# Nanobody substitutions against a DUF357 domain-containing protein

The target is a DUF357 domain-containing protein from Euryarchaeota.

Target sequence: MPAGCGAEIKPPEDKGCQVRRRAEARASPAPCFSQNSSEGKLEADLLSETVKWQKKAQDLYDNISGEDEFLENVSAYIRDCQYFLDRGDLIRAFEAIIWAWAWMEIGLHKGLLRQKA

Starting nanobody, numbered sequentially along the chain: QVQLVESGGGLVQAGGSLRLSCAASGFTSSSNAMGWYRQAPGKEREFVAAININIGSAYYADSVKGRFTISRDNAKNTVYLQMNSLKPEDTAVYYCAVGGSWARLDLGEGVYWGQGTQVTVSS

A model of the two together, with the target as the first chain:
Amino acid sequence: MPAGCGAEIKPPEDKGCQVRRRAEARASPAPCFSQNSSEGKLEADLLSETVKWQKKAQDLYDNISGEDEFLENVSAYIRDCQYFLDRGDLIRAFEAIIWAWAWMEIGLHKGLLRQKA
Amino acid sequence: QVQLVESGGGLVQAGGSLRLSCAASGFTSSSNAMGWYRQAPGKEREFVAAININIGSAYYADSVKGRFTISRDNAKNTVYLQMNSLKPEDTAVYYCAVGGSWARLDLGEGVYWGQGTQVTVSS
């Protein structure tokens, strides 16, 4: 039941992990131990989510109109998503596309953007 | 129109530090990326660092990572480049740049440039 290895009641290495949150215990308690598979799964998940949101954002962007400044910002973030994807920087790519989505949601909510008919 | 005013360049010994500033005016809120390029004599202009002014995310060329830090003061529309552990290879004219996106800034498309400030690192 311990929780993580590693604390300081830290038994040496073998039980050494820090407490895992209980629900989070399976959150890959061995990323450094099974590093390739844990890192590979996180990377694949991030790529999959980024591509999914990229398509959603592009589809929404193609169907809105409104204030030029908001449209320019959205367009810039969508372009930067692909820029970072091309360079393998999944974190910046995901940041960019979520910001594009957020700008569109805020713009639609505040009436600065509108859906096209 | 967009104006970029760079300052902070100068002569410094290797291992020293300098802080560059770039104040922007006349730019709209759709100008989302600001950064720094440099050009040494006989070389092409190269990317140094940039920051997205809305997200706050920064990106660095490998040659300066860990030594240079870019930051922004949104209230002053000013971007700073803190340069530590300077090497003679950092000698160049440093240009501030502003563009609508990271991709555009990297590609030099629709980018506004400052006049440049000389940084000289002596051995």

All structures here are modeled, and every effect on binding is a prediction rather than a measurement.

## N52T

Against the target, the N52T variant is predicted to perform worse than the starting design, which remains the baseline. N52, in CDR2, hydrogen-bonds to target Y77. Threonine is also polar but shorter, so it may fail to reach the tyrosine, although the variant has no reliable pose to confirm this.

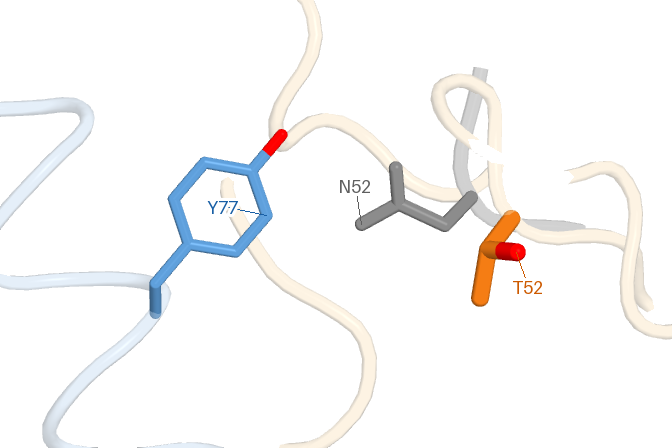
N52T beside target Y77, with the old side chain gray, the new one orange and target residues blue. Each close-up shows one of several predicted models, with close polar atoms joined by dashes; a bond that most other predictions lack is treated as absent in the text.

## N52L and W102Q

With N52L and W102Q, predicted binding comes out weaker, and neither is kept. Leucine cannot make the side-chain hydrogen bond to target Y77. In CDR3, glutamine replaces a large ring that rests against target D80, Y83 and F84. The pose is uncertain, and either substitution could be responsible.

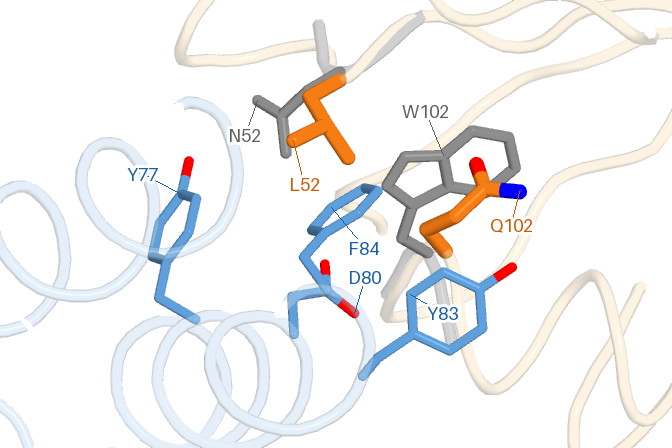
N52L and W102Q laid onto the baseline pose, with target Y77, D80, Y83 and F84.

## I55V and A103P

Combining I55V with A103P brings a large loss of predicted affinity, so the baseline stands. I55 in CDR2 packs against target Y77 and W99. A103 in CDR3 lies against target R79 and Y83, and its backbone hydrogen-bonds to D80. Proline lacks a backbone NH and could break that bond, but the variant cannot be placed with confidence.

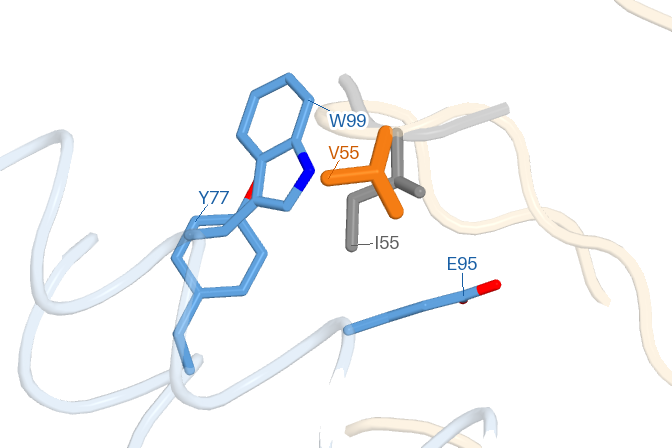
I55V laid onto the baseline pose, with target Y77, E95 and W99.

## I55V

With I55V alone, the modeled complex seems more loosely bound, and isoleucine stays. No dependable pose emerges, but valine is one carbon shorter and may leave a gap against target Y77 and W99. The loss is smaller than for the pair, which suggests that A103P carries a cost of its own.

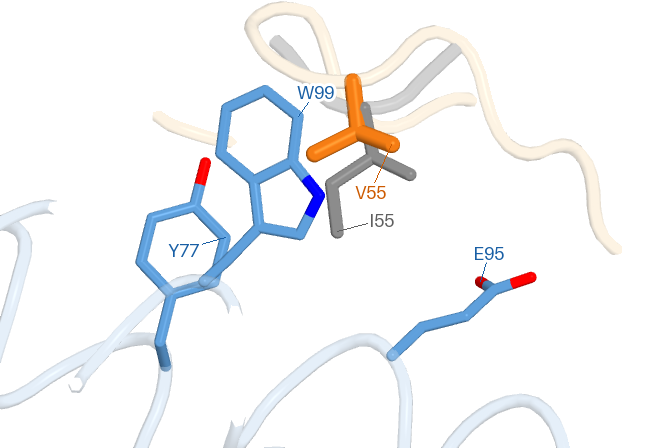
The single substitution I55V laid onto the baseline pose, with target Y77, E95 and W99.

## W102I

The W102I variant is predicted to outperform the baseline and replaces it. Isoleucine keeps the backbone hydrogen bond to target D80 and the packing on Y83 and F84, giving up only tryptophan's packing on D80. Elsewhere, binder S101 gains a hydrogen bond to target D80, and binder E109 a salt bridge with target R79. A compact hydrophobic side chain may let CDR3 settle more favorably.

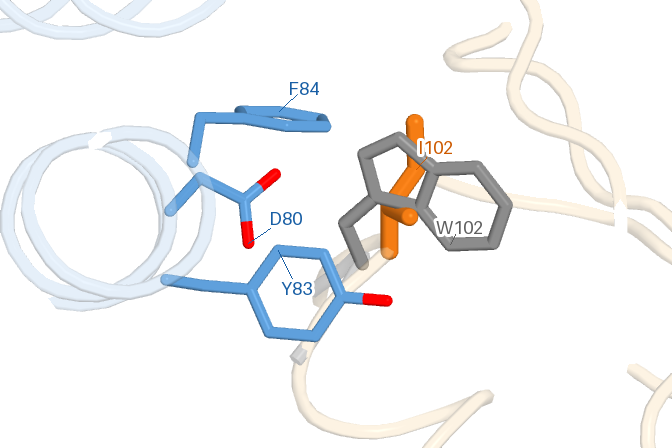
W102I with target D80, Y83 and F84.

## G110P

With G110P, computed binding comes out weaker, and the substitution is dropped. Neither residue makes a lasting target contact from this CDR3 position. The pose shifts, however, and neighboring E109 loses its salt bridge with target R79. Proline probably restricts a backbone that needs glycine's freedom.

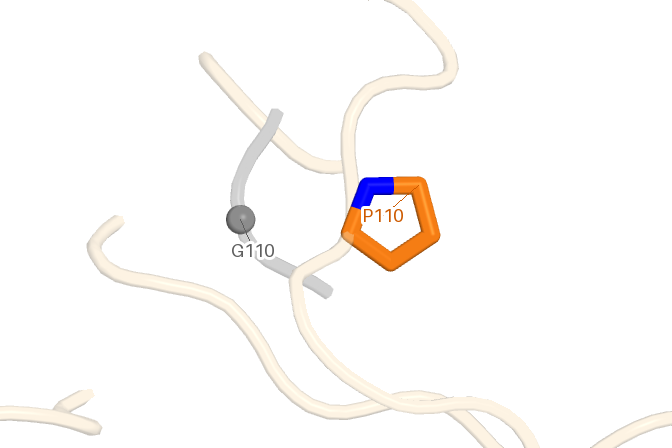
G110P, with no target residue close enough to be drawn.

## S29L and S101G

Together, S29L and S101G yield a large gain in predicted affinity and enter the baseline. In CDR1, S29 only grazes target E69 and N73, whereas leucine packs against E69, F70, N73 and W103 and adds a backbone hydrogen bond to E69. Glycine at 101 gives up serine's packing on target A76 and hydrogen bond to D80.

The pose shifts, and binder T28, S30 and N32 come to rest against target E69, N73 and Y77, respectively. Leucine may fill an aromatic patch while glycine allows a closer approach, but their contributions cannot be separated.

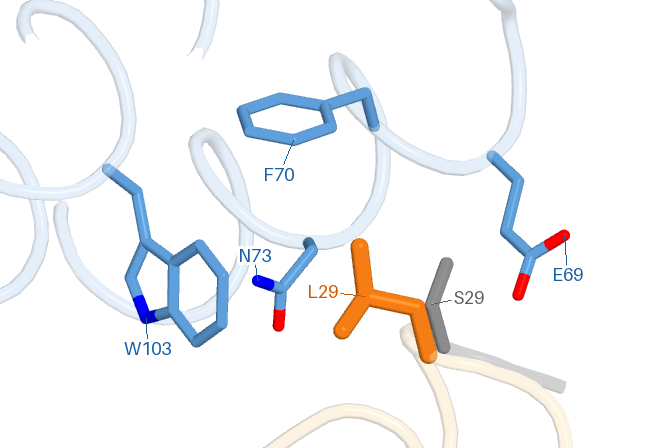
S29L with target E69, F70, N73 and W103, the old binder laid onto the new pose.

## S57D

With S57D, the modeled complex seems less tightly bound, so serine is retained. This CDR2 serine hydrogen-bonds to target E95. Aspartate contacts target R92 but puts a negative charge beside E95, probably trading attraction for repulsion. The pose moves, and binder S30 loses its packing on target N73, as does E109 its salt bridge with target R79.

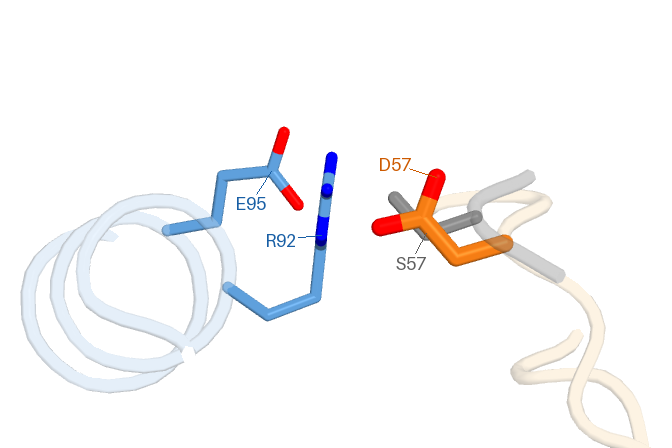
S57D with target R92 and E95.

## G100R

Against the target, G100R is predicted to do better than the baseline, and it is carried forward. Glycine at this CDR3 position scarcely reaches target A76. Arginine forms a salt bridge with target E69 and packs along E72, and its long, positive side chain appears well matched to this acidic pair. Contacts with E69 also rearrange in CDR1: L29 loses its hydrogen bond and packing there, while S30 gains backbone and side-chain hydrogen bonds.

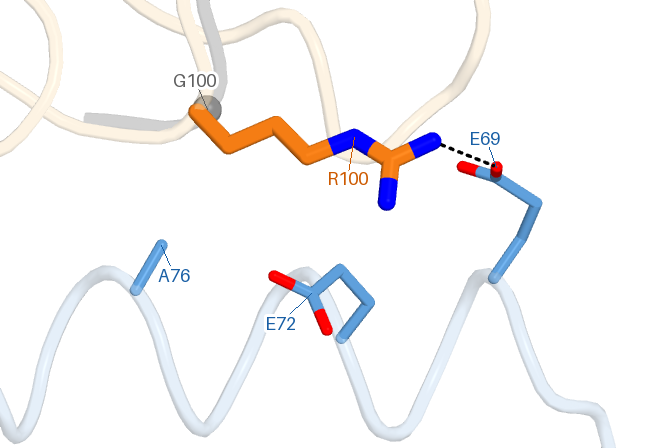
G100R with target E69, E72 and A76, the old binder laid onto the new pose.

## R100M and E109D

With R100M and E109D, predicted binding comes out weaker, and both are discarded. Methionine still packs on target E72 but has no charge to pair with E69. The shorter aspartate in CDR3 no longer bridges to target R79. Binder T28 and S30 also lose their hydrogen bonds to E69, although L29 regains its contacts there. Either missing salt bridge could contribute to the loss.

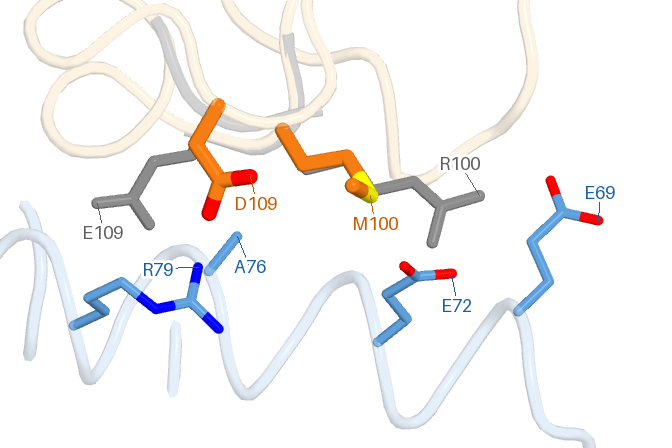
R100M and E109D with target E69, E72, A76 and R79.

## L107Y

L107Y leaves predicted affinity about level, and the baseline is unchanged. Leucine in CDR3 only brushes target R79, while tyrosine packs against target Y83 and hydrogen-bonds to R87. The contacts do not explain why these additions bring no benefit.

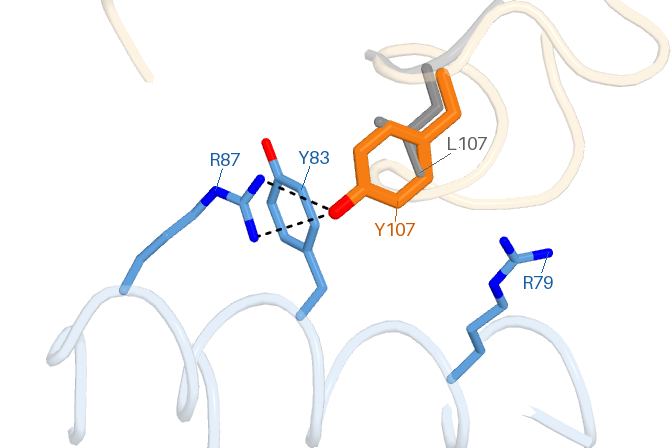
L107Y with target R79, Y83 and R87.

## I102L

With I102L, the modeled complex seems more loosely bound, and isoleucine is kept. Leucine preserves the backbone hydrogen bond to target D80 and the packing on F84, but loses Y83 as the pose shifts. Since isoleucine also outranks tryptophan, shape appears to matter here beyond hydrophobicity alone.

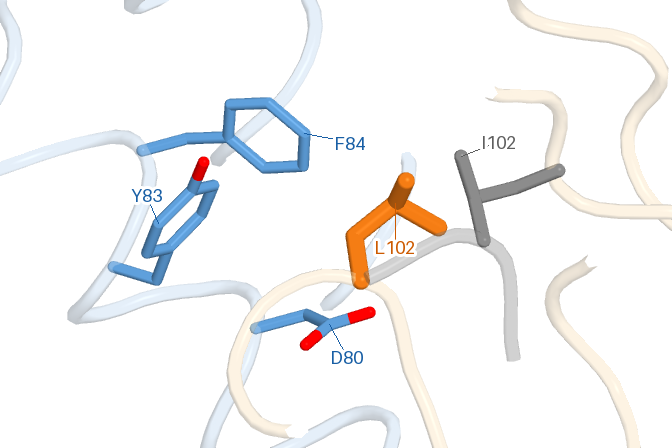
I102L with target D80, Y83 and F84.

## S30N

The S30N variant is predicted to perform worse than the baseline and is set aside. S30 hydrogen-bonds to target E69 through both backbone and side chain, and packs on E72 and N73. Asparagine makes only glancing contact with target N73, Y77 and W103. Binder T28 also loses its hold on target E69, and L29 its packing on target F70, suggesting that the larger residue displaces CDR1.

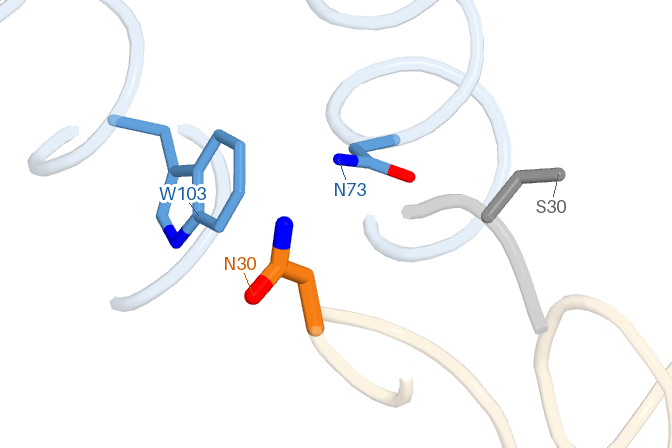
S30N with target N73 and W103, the old binder laid onto the new pose.

## T28I

With T28I, computed binding comes out weaker, so threonine stays. T28 hydrogen-bonds to and packs against target E69, whereas isoleucine has no hydroxyl and makes no stable contact. Binder S30 loses its backbone bond to E69 and its packing on target N73, and binder N32 its packing on target Y77. The hydroxyl probably helps anchor the loop.

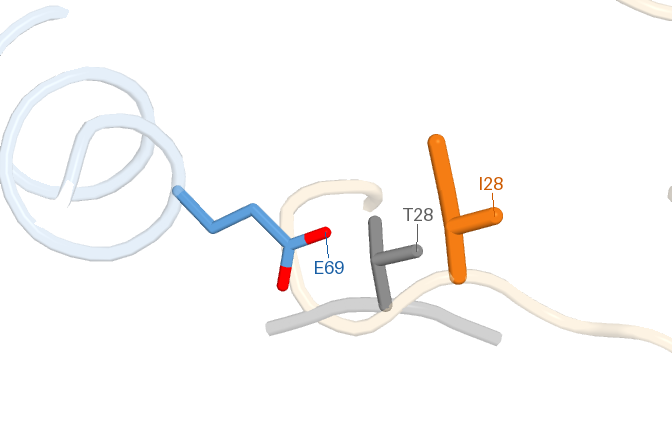
T28I beside target E69.

## Y59W

Y59W gives roughly the same predicted affinity as the baseline and is not adopted. Y59 in CDR2 hydrogen-bonds to target Y83 and R87 and packs on R87. Tryptophan keeps the bond to Y83 and spreads across Y83, F84, R87 and D89. The wider packing may just offset the lost bond to R87.

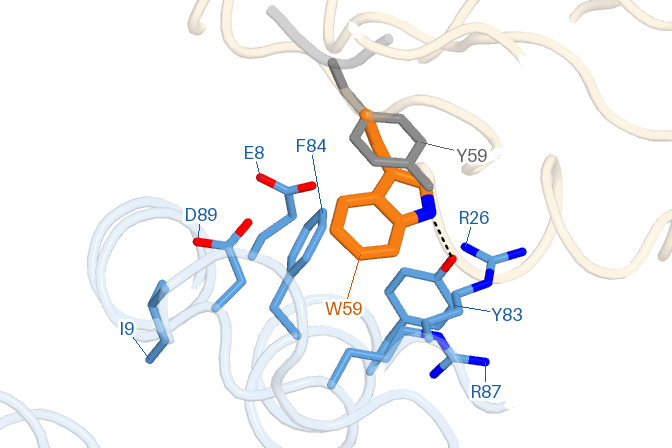
Y59W with target E8, I9, R26, Y83, F84, R87 and D89.

## G101A

With G101A, the modeled complex seems far more loosely bound, and glycine remains. Glycine makes only marginal contact with target A76 and D80, while the added methyl packs on A76. Binder L29 and R100 gain hydrogen bonds to target N73, and A103 gains packing on target D80. However, binder T28 loses both contacts with target E69, and L29 stops packing on N73. In this pose, even a small side chain may crowd the helix or disfavor the loop's conformation.

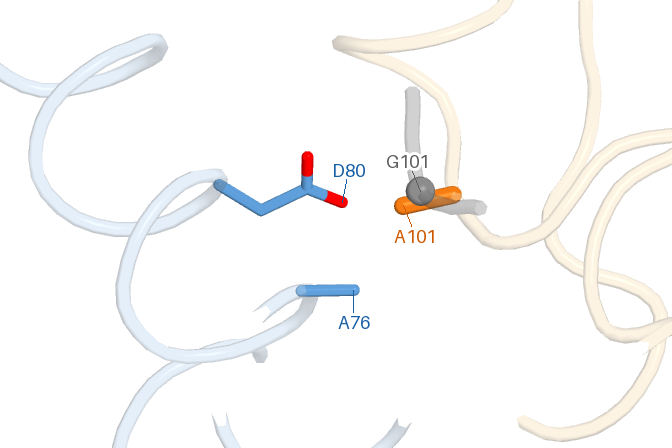
G101A with target A76 and D80.

## L29F and R104A

The variant with L29F and R104A is predicted to perform on par with the baseline, which is retained. Phenylalanine keeps leucine's packing on target F70, N73 and W103 and adds E69. R104 in CDR3 forms a salt bridge with target E72 but also lies against the like-charged R79, and alanine removes both the attraction and the repulsion. The substitutions may each be neutral or may cancel.

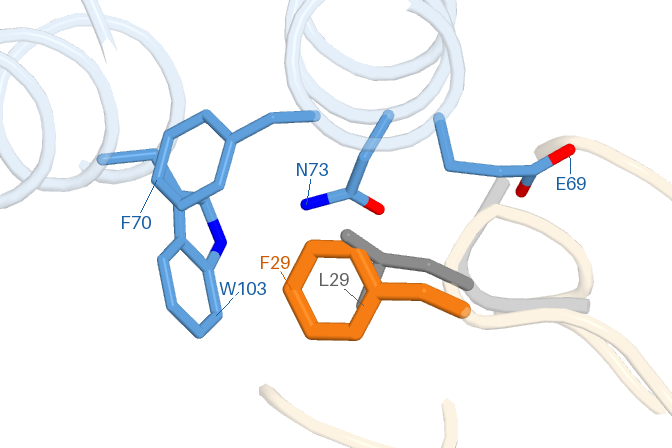
L29F with target E69, F70, N73 and W103.

## Final design

The best design carries S29L, G100R, S101G and W102I. It is predicted to bind far better than the starting nanobody, and its interface is modeled with confidence.

Final sequence: QVQLVESGGGLVQAGGSLRLSCAASGFTLSSNAMGWYRQAPGKEREFVAAININIGSAYYADSVKGRFTISRDNAKNTVYLQMNSLKPEDTAVYYCAVGRGIARLDLGEGVYWGQGTQVTVSS

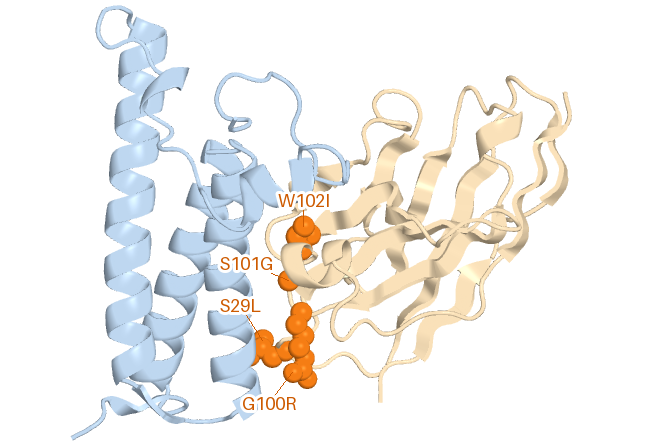
The final complex, with the target pale blue, the binder pale orange and side chains that differ from the start as orange spheres.

## What the predictions favor

At the target's acidic E69 and E72, the predictions favor small hydroxyl side chains at binder positions 28 and 30 and arginine at 100. Beside them, target F70 and W103 suit a hydrophobic residue at 29: leucine, or possibly phenylalanine.

In CDR2, the preferred residues are asparagine at 52 for hydrogen bonding to target Y77, isoleucine at 55 against Y77 and W99, and serine at 57 beside E95. Position 59 accepts tyrosine or tryptophan near target Y83 and R87.

CDR3 does best with glycine at 101 and isoleucine at 102, which packs on target Y83 and F84. The backbones of binder residues 102 and 103 hydrogen-bond to target D80, and binder E109 pairs with target R79.

The predictions argue against a negative charge at 57, alanine at 101, leucine at 102, shorter side chains at 52 or 55, and larger ones at 28 or 30. Proline is disfavored at 110 and probably at 103. Extra contacts alone, as at 107, do not ensure stronger predicted binding.